Designing a nanobody against a DsrE family protein

The target is a DsrE family protein from Halobacteriales: MQVVFHHARREEAEHVLANVENLLGDDTVAVEDVAVVANADGVRTLTARSEHAIRVRTLREDDGVRFAACRNSLRSRDIEASALADGVETVPAGVGELARLQDDGYGYVKD

The starting nanobody, numbered sequentially along its chain, is: QVQLVESGGGLVQAGGSLRLACIASGRYFSNRAMAWFRQAPGKEREFVAAIKGISGSTYYGESVKGRFTISRDNAKNTVYLQMNRLKPEDTAVYFCAAAALNRRPLYPPEEYNFWGQGTQVTVSS

Modelled complex:
Amino acid sequence: MQVVFHHARREEAEHVLANVENLLGDDTVAVEDVAVVANADGVRTLTARSEHAIRVRTLREDDGVRFAACRNSLRSRDIEASALADGVETVPAGVGELARLQDDGYGYVKD
Amino acid sequence: QVQLVESGGGLVQAGGSLRLACIASGRYFSNRAMAWFRQAPGKEREFVAAIKGISGSTYYGESVKGRFTISRDNAKNTVYLQMNRLKPEDTAVYFCAAAALNRRPLYPPEEYNFWGQGTQVTVSS
Repeated sequence: MQVVFHHARREEAEHVLANVENLLGDDTVAVEDVAVVANADGVRTLTARSEHAIRVRTLREDDGVRFAACRNSLRSRDIEASALADGVETVPAGVGELARLQDDGYGYVKD
Repeated sequence: QVQLVESGGGLVQAGGSLRLACIASGRYFSNRAMAWFRQAPGKEREFVAAIKGISGSTYYGESVKGRFTISRDNAKNTVYLQMNRLKPEDTAVYFCAAAALNRRPLYPPEEYNFWGQGTQVTVSS
């Protein structure tokens, strides 16, 4: 099973990350890939200064979760790609990545 | 952090059996693909066997098919390698490996993020 979590609302960051962790710990679901795609204010959760930066790093490094930030959302908020936490990817448009992943068979989970 | 500790290696006569165990620390063991690799002196690390998390699908290197069995016990965070009908060419250091998830080709060693220190298996003729 492949799952993509959409993270658009900064205030939902705790909930999104908890749901990722709940999925990874659910023995009833065989998980092959997990992605988090952030757009809008959700991109702020993926910066190196985010209060969630350590949790994002652990999920990425230990648990294989892929994090991607929408470049359009970063640009509109004057956030440089260099401000993202290590290993966070960028994509041209968050919605484009969400569409591509769903077309590849990912289940979609909103924030 | 995931840490892996192998045990069960040793000296055995050809035709004999050994059972290796690998205990994993860290979270989400049930959803990680697990594997055994081996490395003989002067040779490259060779894929031995892999087992997917949850589904439990198993995969074997050609040289061990029919003789070795990989299994896992998710309640104990443990993966096993039962090695039967051992041959001198099975002599190697055996390494446990863990992937972050289940998604990758299971044969290449670069698909595994965490490695144990290895346990020596020596098969005498």

Every structure and binding outcome described here is computed rather than measured.

Q: Is Y28R/N31Y/A100P bad news for the nanobody's binding?

A: Yes, it is predicted to be very bad news. In the binder's CDR1 loop, Tyr28 originally lies against target Glu21, Leu24, Gly25 and Asp63, while Asn31 hydrogen-bonds to the target backbone. Ala100 in CDR3 touches target Asp63. The variant has no reliable pose to explain the loss. The starting nanobody remains the parent sequence, which changes only when a design improves on it.

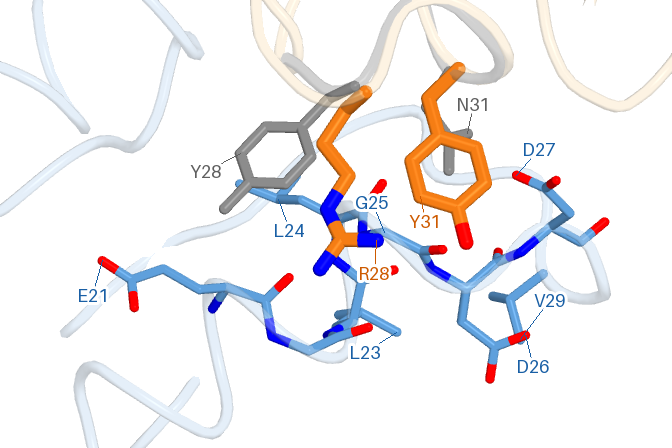
N31Y and Y28R are overlaid on the parent pose near target Glu21, Leu24 and Gly25, with old side chains gray, new ones orange and target residues blue. The close-ups each come from a single predicted structure, whose polar contacts are dashed; a bond that most other predictions lack is treated as absent in the text.

Q: Can I order R27Q/Y28D/R32Y without worrying about losing binding?

A: No, predicted binding drops sharply. In CDR1, Arg27 forms salt bridges with target Glu21 and Asp63, and Arg32 also pairs with Asp63. The new contacts are uncertain, but removing two positive charges and adding a negative one probably suits this acidic surface poorly.

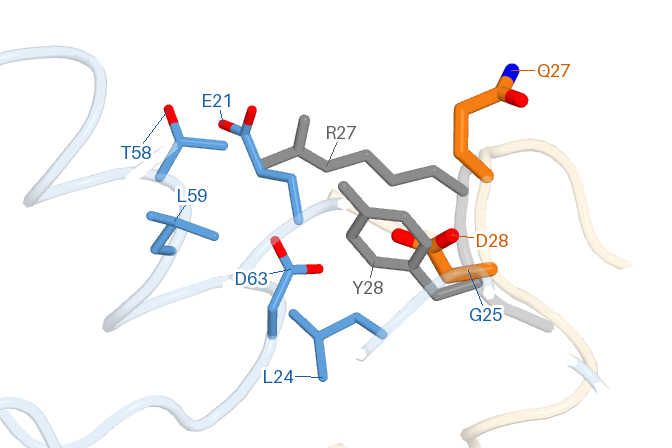
Y28D and R27Q are overlaid on the parent pose near target Glu21 and Asp63.

Q: Is R32H/I54K/F114L a gain or a loss for binding?

A: Seemingly a large loss, by prediction. The substitutions replace the binder's salt-bridging Arg32, its CDR2 Ile54, which rests on target Asp27, Val29 and Ala30, and its CDR3 Phe114, which meets target Asp62. No dependable pose emerges. Histidine, shorter and mostly neutral, may be a poor stand-in for arginine.

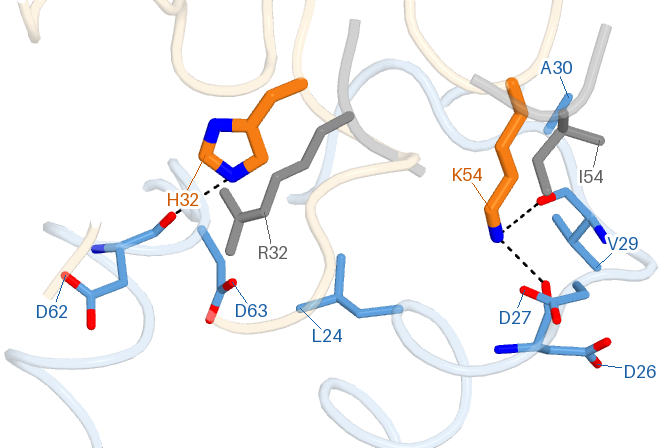
I54K and R32H appear with target Asp27, Ala30, Asp62 and Asp63.

Q: Does N31D/L101G leave binding intact?

A: No, it severely impairs modelled binding. Binder Asn31 bonds to the backbone of target Leu24, Val29 and Val31, and Leu101 in CDR3 leans on target Glu32 and Asp33. The variant cannot be placed with confidence. Aspartate lacks asparagine's hydrogen-bond donor and glycine has no side chain to pack, so either could contribute.

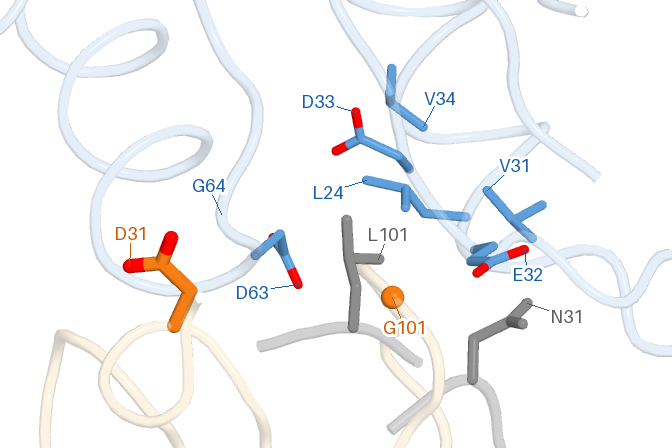
L101G and N31D appear with target Leu24, Val31, Glu32 and Asp33.

Q: What's the binding outcome of Y28R/S30A/I54T?

A: A predicted reduction. Binder Arg28 gains a salt bridge to target Asp63 but gives up the tyrosine's contacts with Glu21 and Gly25. Ala30 in CDR1 cannot keep serine's hydrogen bond to target Asp27, and Thr54 touches only target Ala30. Binder Asn31 also loses two bonds to the target backbone. These losses appear to outweigh the new charge pair.

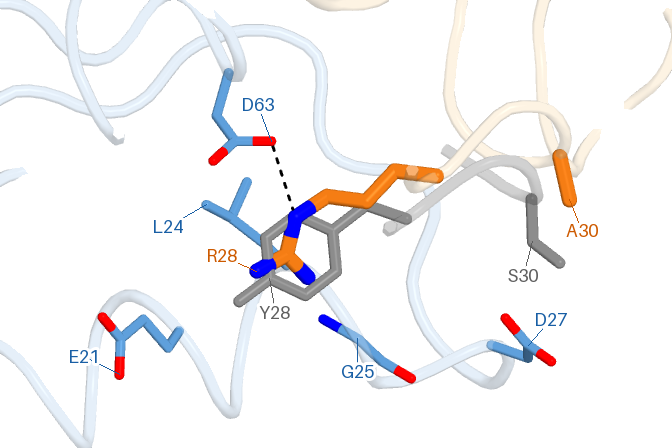
Y28R and S30A appear with target Leu24, Asp27 and Asp63.

Q: What does Y28G/R32Y/S57T do to binding?

A: It is predicted to impair binding greatly. Ser57 in CDR2 has no stable contact with the target, so the likelier causes are the removal of binder Tyr28's ring and Arg32's charge. There is no trustworthy pose to confirm this.

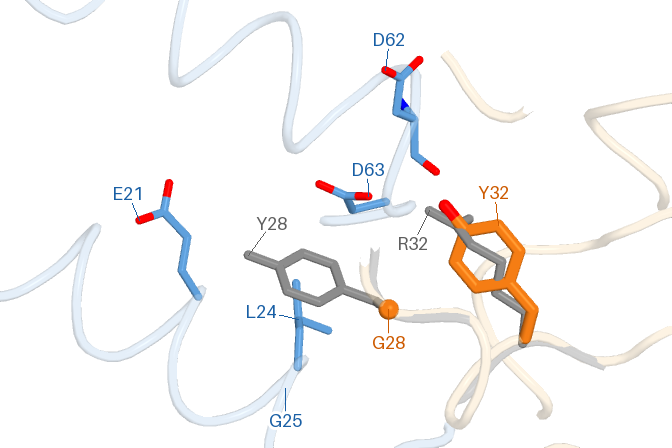
Y28G and R32Y are overlaid on the parent pose near target Leu24, Asp62 and Asp63.

Q: Is N31Y/I54V/A100P bad news for binding?

A: No, it is predicted to be good news, and all three substitutions enter the parent sequence. Binder Tyr31 trades asparagine's backbone bonds for packing against target Leu24 and Asp63 and a hydrogen bond to Asp63. A ring tipped with a hydroxyl plausibly suits a leucine lying beside an acid. Binder Val54 keeps only the contact with target Ala30, and Pro100, like the alanine, touches target Asp63.

Elsewhere, binder Arg27 gains contact with target Thr58 and Asp62, Leu101 exchanges target Asp33 for Val34, and Lys52 loses its salt bridge to target Glu32. No single substitution can take the credit.

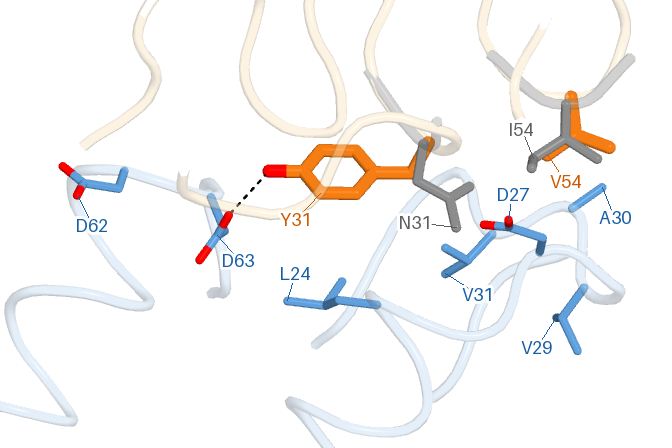
N31Y and I54V appear with target Leu24, Ala30 and Asp63.

Q: Can I order A33S/P105N without risking binding?

A: Yes, binding is expected to improve, and both substitutions carry forward. Neither binder position, 33 in CDR1 or 105 in CDR3, holds a steady target contact before or after, and binder Arg27 loses touch with target Thr58. The contacts do not explain the gain.

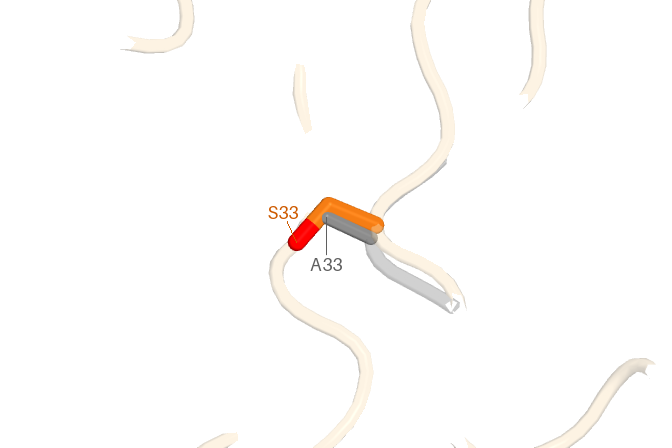
A33S is shown with no target residue close enough to draw.

Q: Is Y31F/R32K/F114K a gain or a loss?

A: The prediction is a large loss. Binder Phe31 keeps the ring's packing but lacks the hydroxyl that bonds to target Asp63. Lys32 retains the arginine's contacts, and Lys114 replaces packing against target Asp62 with a salt bridge. Binder Gln1 and Arg27 also lose their contacts with Asp62, and Leu101 leaves target Leu24. Charge pairing alone is apparently not enough.

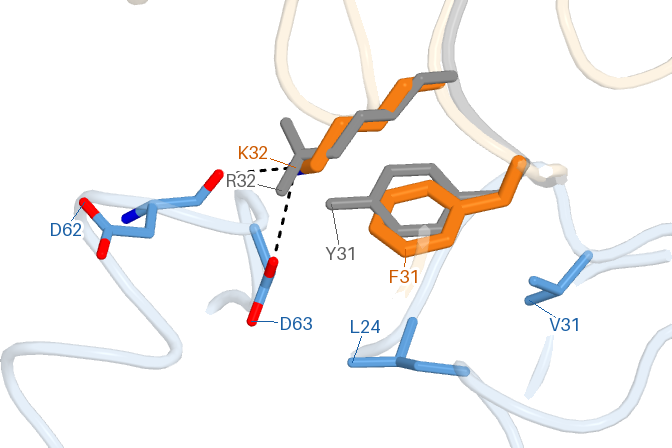
Y31F and R32K appear with target Leu24, Asp62 and Asp63.

Q: Does S30Y/V54N/N102R leave binding intact?

A: No, computed binding falls steeply and the pose shifts. Binder Tyr30 loses serine's bond to target Asp27, and Asn54 loses valine's packing against target Ala30 and Glu32. In CDR3, Asn102 shares a backbone-to-backbone hydrogen bond with target Glu32, whereas Arg102 only grazes the nearby acids despite its complementary charge.

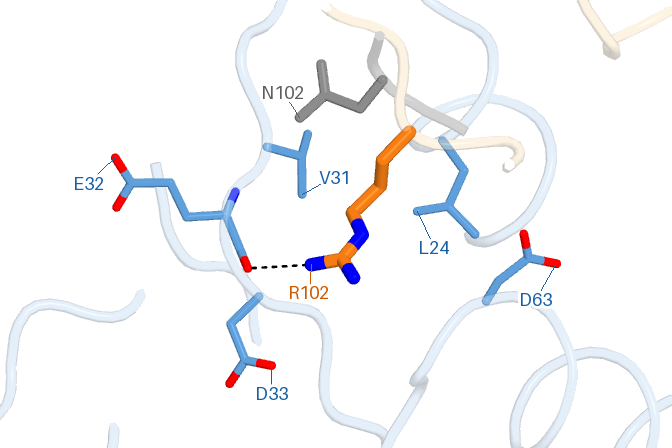
N102R appears near target Glu32, Asp33 and Asp63, with the parent overlaid on the new pose.

Q: What's the binding outcome of P100N/L101S/F114Y?

A: A large predicted reduction. In the parent sequence, Leu101 now nestles among target Leu24, Val31, Glu32, Val34, Asp63 and Gly64, and its backbone bonds to that of Asp63. Small, polar serine probably fills this partly hydrophobic site badly. Binder Pro100 and Phe114 also touch the target, though, and the variant's pose is too uncertain to interpret.

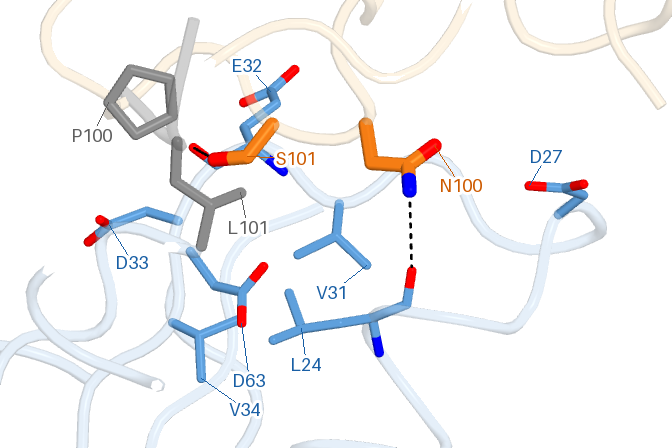
L101S and P100N appear with target Leu24, Val31, Val34 and Asp63.

Q: What does Y28H/L101Y/N113Y do to binding?

A: It greatly weakens predicted binding, leaving no convincing pose. Binder Tyr28 and Leu101 both pack against target Leu24, while Asn113 in CDR3 hydrogen-bonds to the backbone of target Glu61 and Asp62. Tyrosine may be too bulky for either CDR3 position.

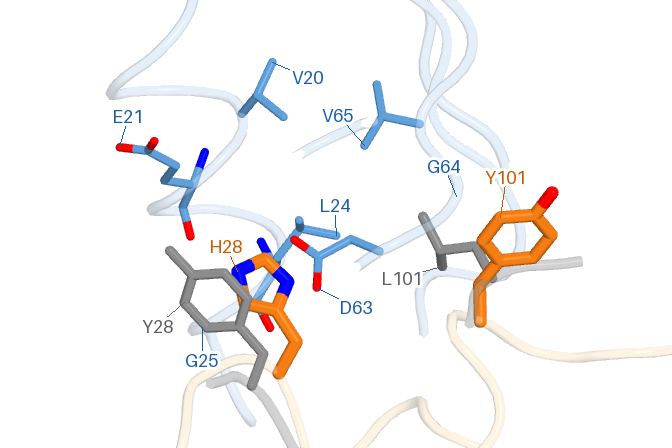
L101Y and Y28H are overlaid on the parent pose near target Glu21, Leu24 and Asp63.

Q: Is R27Y/Y31N/N102R bad news for binding?

A: Yes, the prediction is bad news, and the nanobody sits differently. Binder Tyr27 contacts target Thr58 and Asp62 but lacks arginine's salt bridge to Asp63. Binder Asn31 bonds to target Glu21 in place of the tyrosine's hold on Leu24 and Asp63. Binder Arg102 reaches target Leu24 and the backbone of Val31 and Asp63, which seems insufficient compensation.

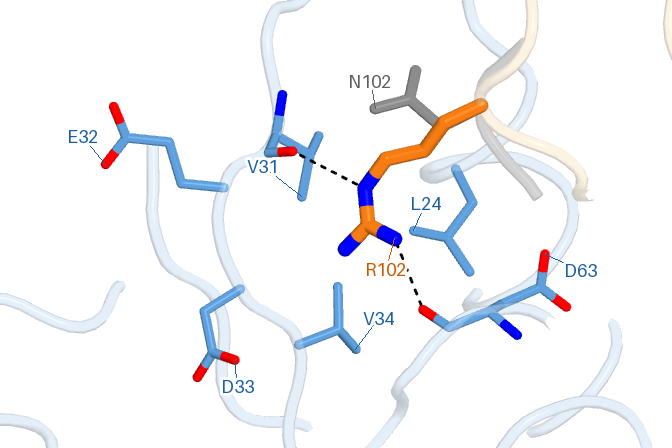
N102R appears near target Leu24, Val31 and Asp63, with the parent overlaid on the new pose.

Q: Can I order R27Y/R32H/N102A without worrying about binding?

A: No, binding is expected to drop a long way. Both binder arginines that pair with target Asp63 disappear, as does the Asn102 side chain beside target Asp33. The lost charge is a plausible cause, although the new contacts cannot be resolved.

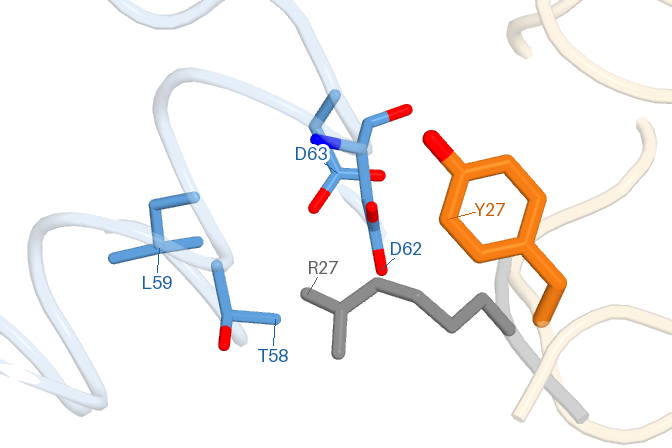
R27Y is overlaid on the parent pose near target Thr58, Asp62 and Asp63.

Q: Would you call S30G/L101Y a gain or a loss?

A: Seemingly a heavy loss in modelled binding, with no settled pose. Glycine removes the binder's Ser30 hydroxyl, which bonds to target Asp27, and tyrosine may crowd the site that binder Leu101 fills.

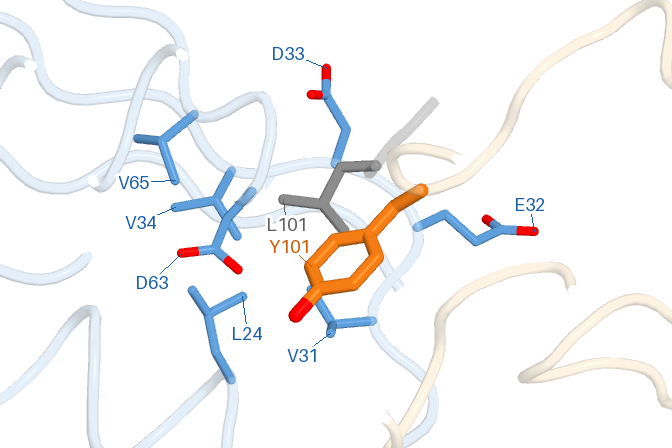
L101Y is overlaid on the parent pose near target Leu24, Val31 and Val34.

Q: Does R27Y/Y28F/L101N leave binding intact?

A: No, predicted binding is badly impaired. The binder loses Arg27's charge and Tyr28's hydroxyl, and position 101 becomes polar. Asparagine is close to leucine in size but probably a poor partner for target Leu24, Val31 and Val34. No reliable pose is available to check this.

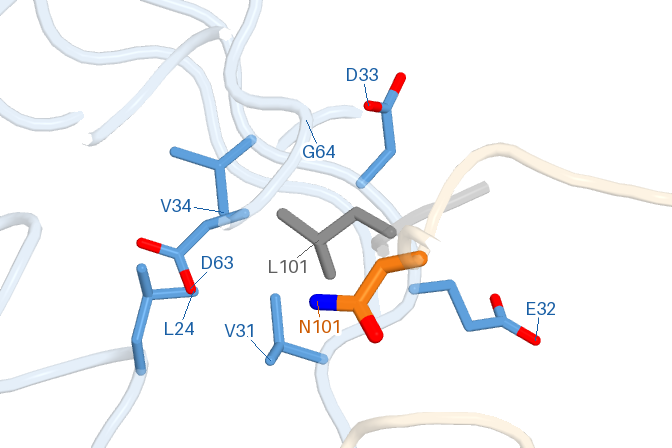
L101N is overlaid on the parent pose near target Leu24, Val31 and Val34.

Q: What's the binding outcome of R27K/Y31K/L101E?

A: A steep computed reduction, with a shifted pose. Binder Lys27 keeps neither of arginine's contacts, and Lys31 leaves target Asp63 for the backbone of Leu23, Leu24 and Val29. Binder Glu101 merely brushes target Val31 and Glu32, perhaps because a hydrophobic site edged with acids disfavors a negative charge. New contacts from binder Pro100 and Asn102 to target Gly64 do not rescue the design.

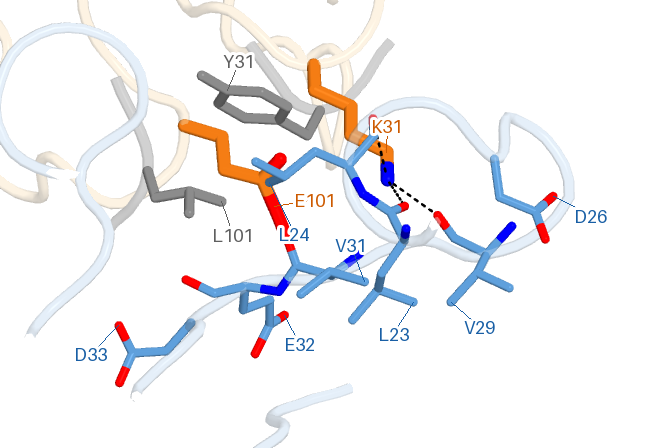
L101E and Y31K appear with target Leu23, Leu24, Val31 and Glu32.

Q: What does Y28G/N113D do to binding?

A: It strongly impairs predicted binding. Binder Gly28 retains only a faint contact with target Leu24, and Asp113 loses asparagine's bonds to the backbone of target Glu61 and Asp62, plausibly because its side chain cannot donate a hydrogen bond. Binder Leu101 also slips away from target Leu24 and Val31.

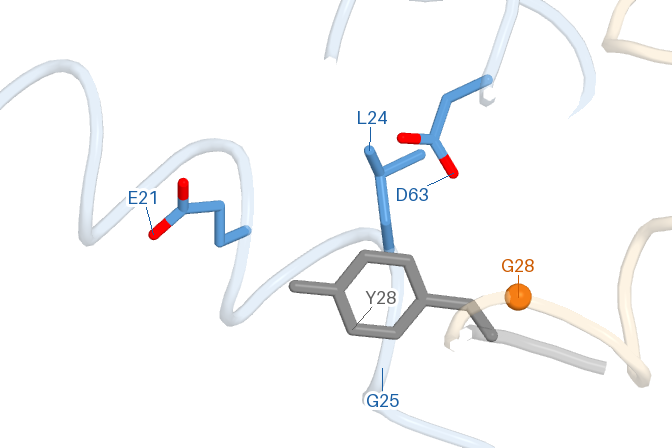
Y28G appears with target Glu21, Leu24, Gly25 and Asp63.

Q: Is Y28R/S55D/P108L bad news for binding?

A: No, it is predicted to be good news, and all three substitutions are kept. Binder Arg28 gives up target Glu21 and Gly25 but still packs against Leu24 and Asp63. It also forms a salt bridge with Asp63, while binder Arg27 loses its own bridge and its contact with target Asp62. Positions 55 in CDR2 and 108 in CDR3 make no lasting target contact before or after. Because Y28R also occurs in two earlier designs that fare worse, its value probably depends on the surrounding sequence.

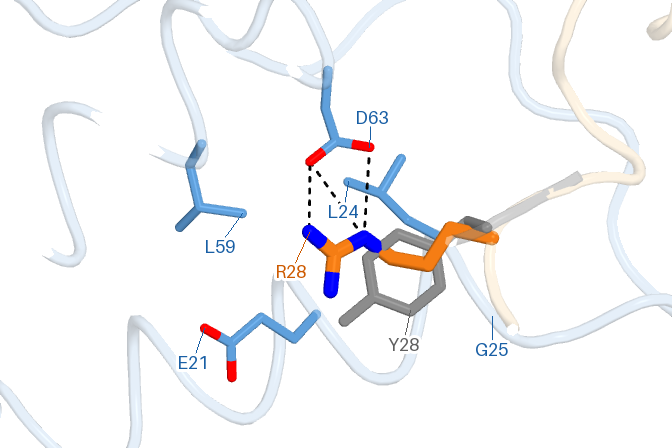
Y28R appears with target Glu21, Leu24 and Asp63.

The best design overall carries Y28R/N31Y/A33S/I54V/S55D/A100P/P105N/P108L, has a confidently modelled interface and is predicted to bind far better than the start: QVQLVESGGGLVQAGGSLRLACIASGRRFSYRSMAWFRQAPGKEREFVAAIKGVDGSTYYGESVKGRFTISRDNAKNTVYLQMNRLKPEDTAVYFCAAAPLNRRNLYLPEEYNFWGQGTQVTVSS

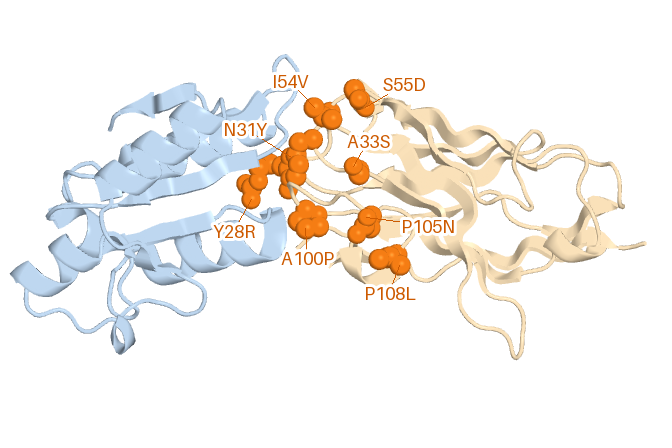
The final complex shows the target in pale blue, the binder in pale orange and the side chains that differ from the start as orange spheres.

The predictions favor a binder that surrounds target Asp63 while covering Leu24. Binder Arg28 and Arg32 supply positive charge, Tyr31 supplies a ring and a hydrogen bond, and Pro100 packs alongside. Binder position 101 appears to need a medium-sized hydrophobic side chain such as leucine against target Leu24, Val31 and Val34. Around this core, small polar binder residues make hydrogen bonds: Ser30 to target Asp27, Asn102 through its backbone to target Glu32, and Asn113 to the backbone of target Glu61 and Asp62. Binder Val54 and Phe114 add packing at the edges.

The predictions disfavor designs that replace binder Arg32 or Leu101, remove Ser30, reduce position 28 to glycine, or put acids at positions 28, 31, 101 or 113. Each of these lessons comes from combined substitutions, and context matters: Y28R/N31Y/A100P fares very poorly in the starting nanobody, yet all three belong to the best design.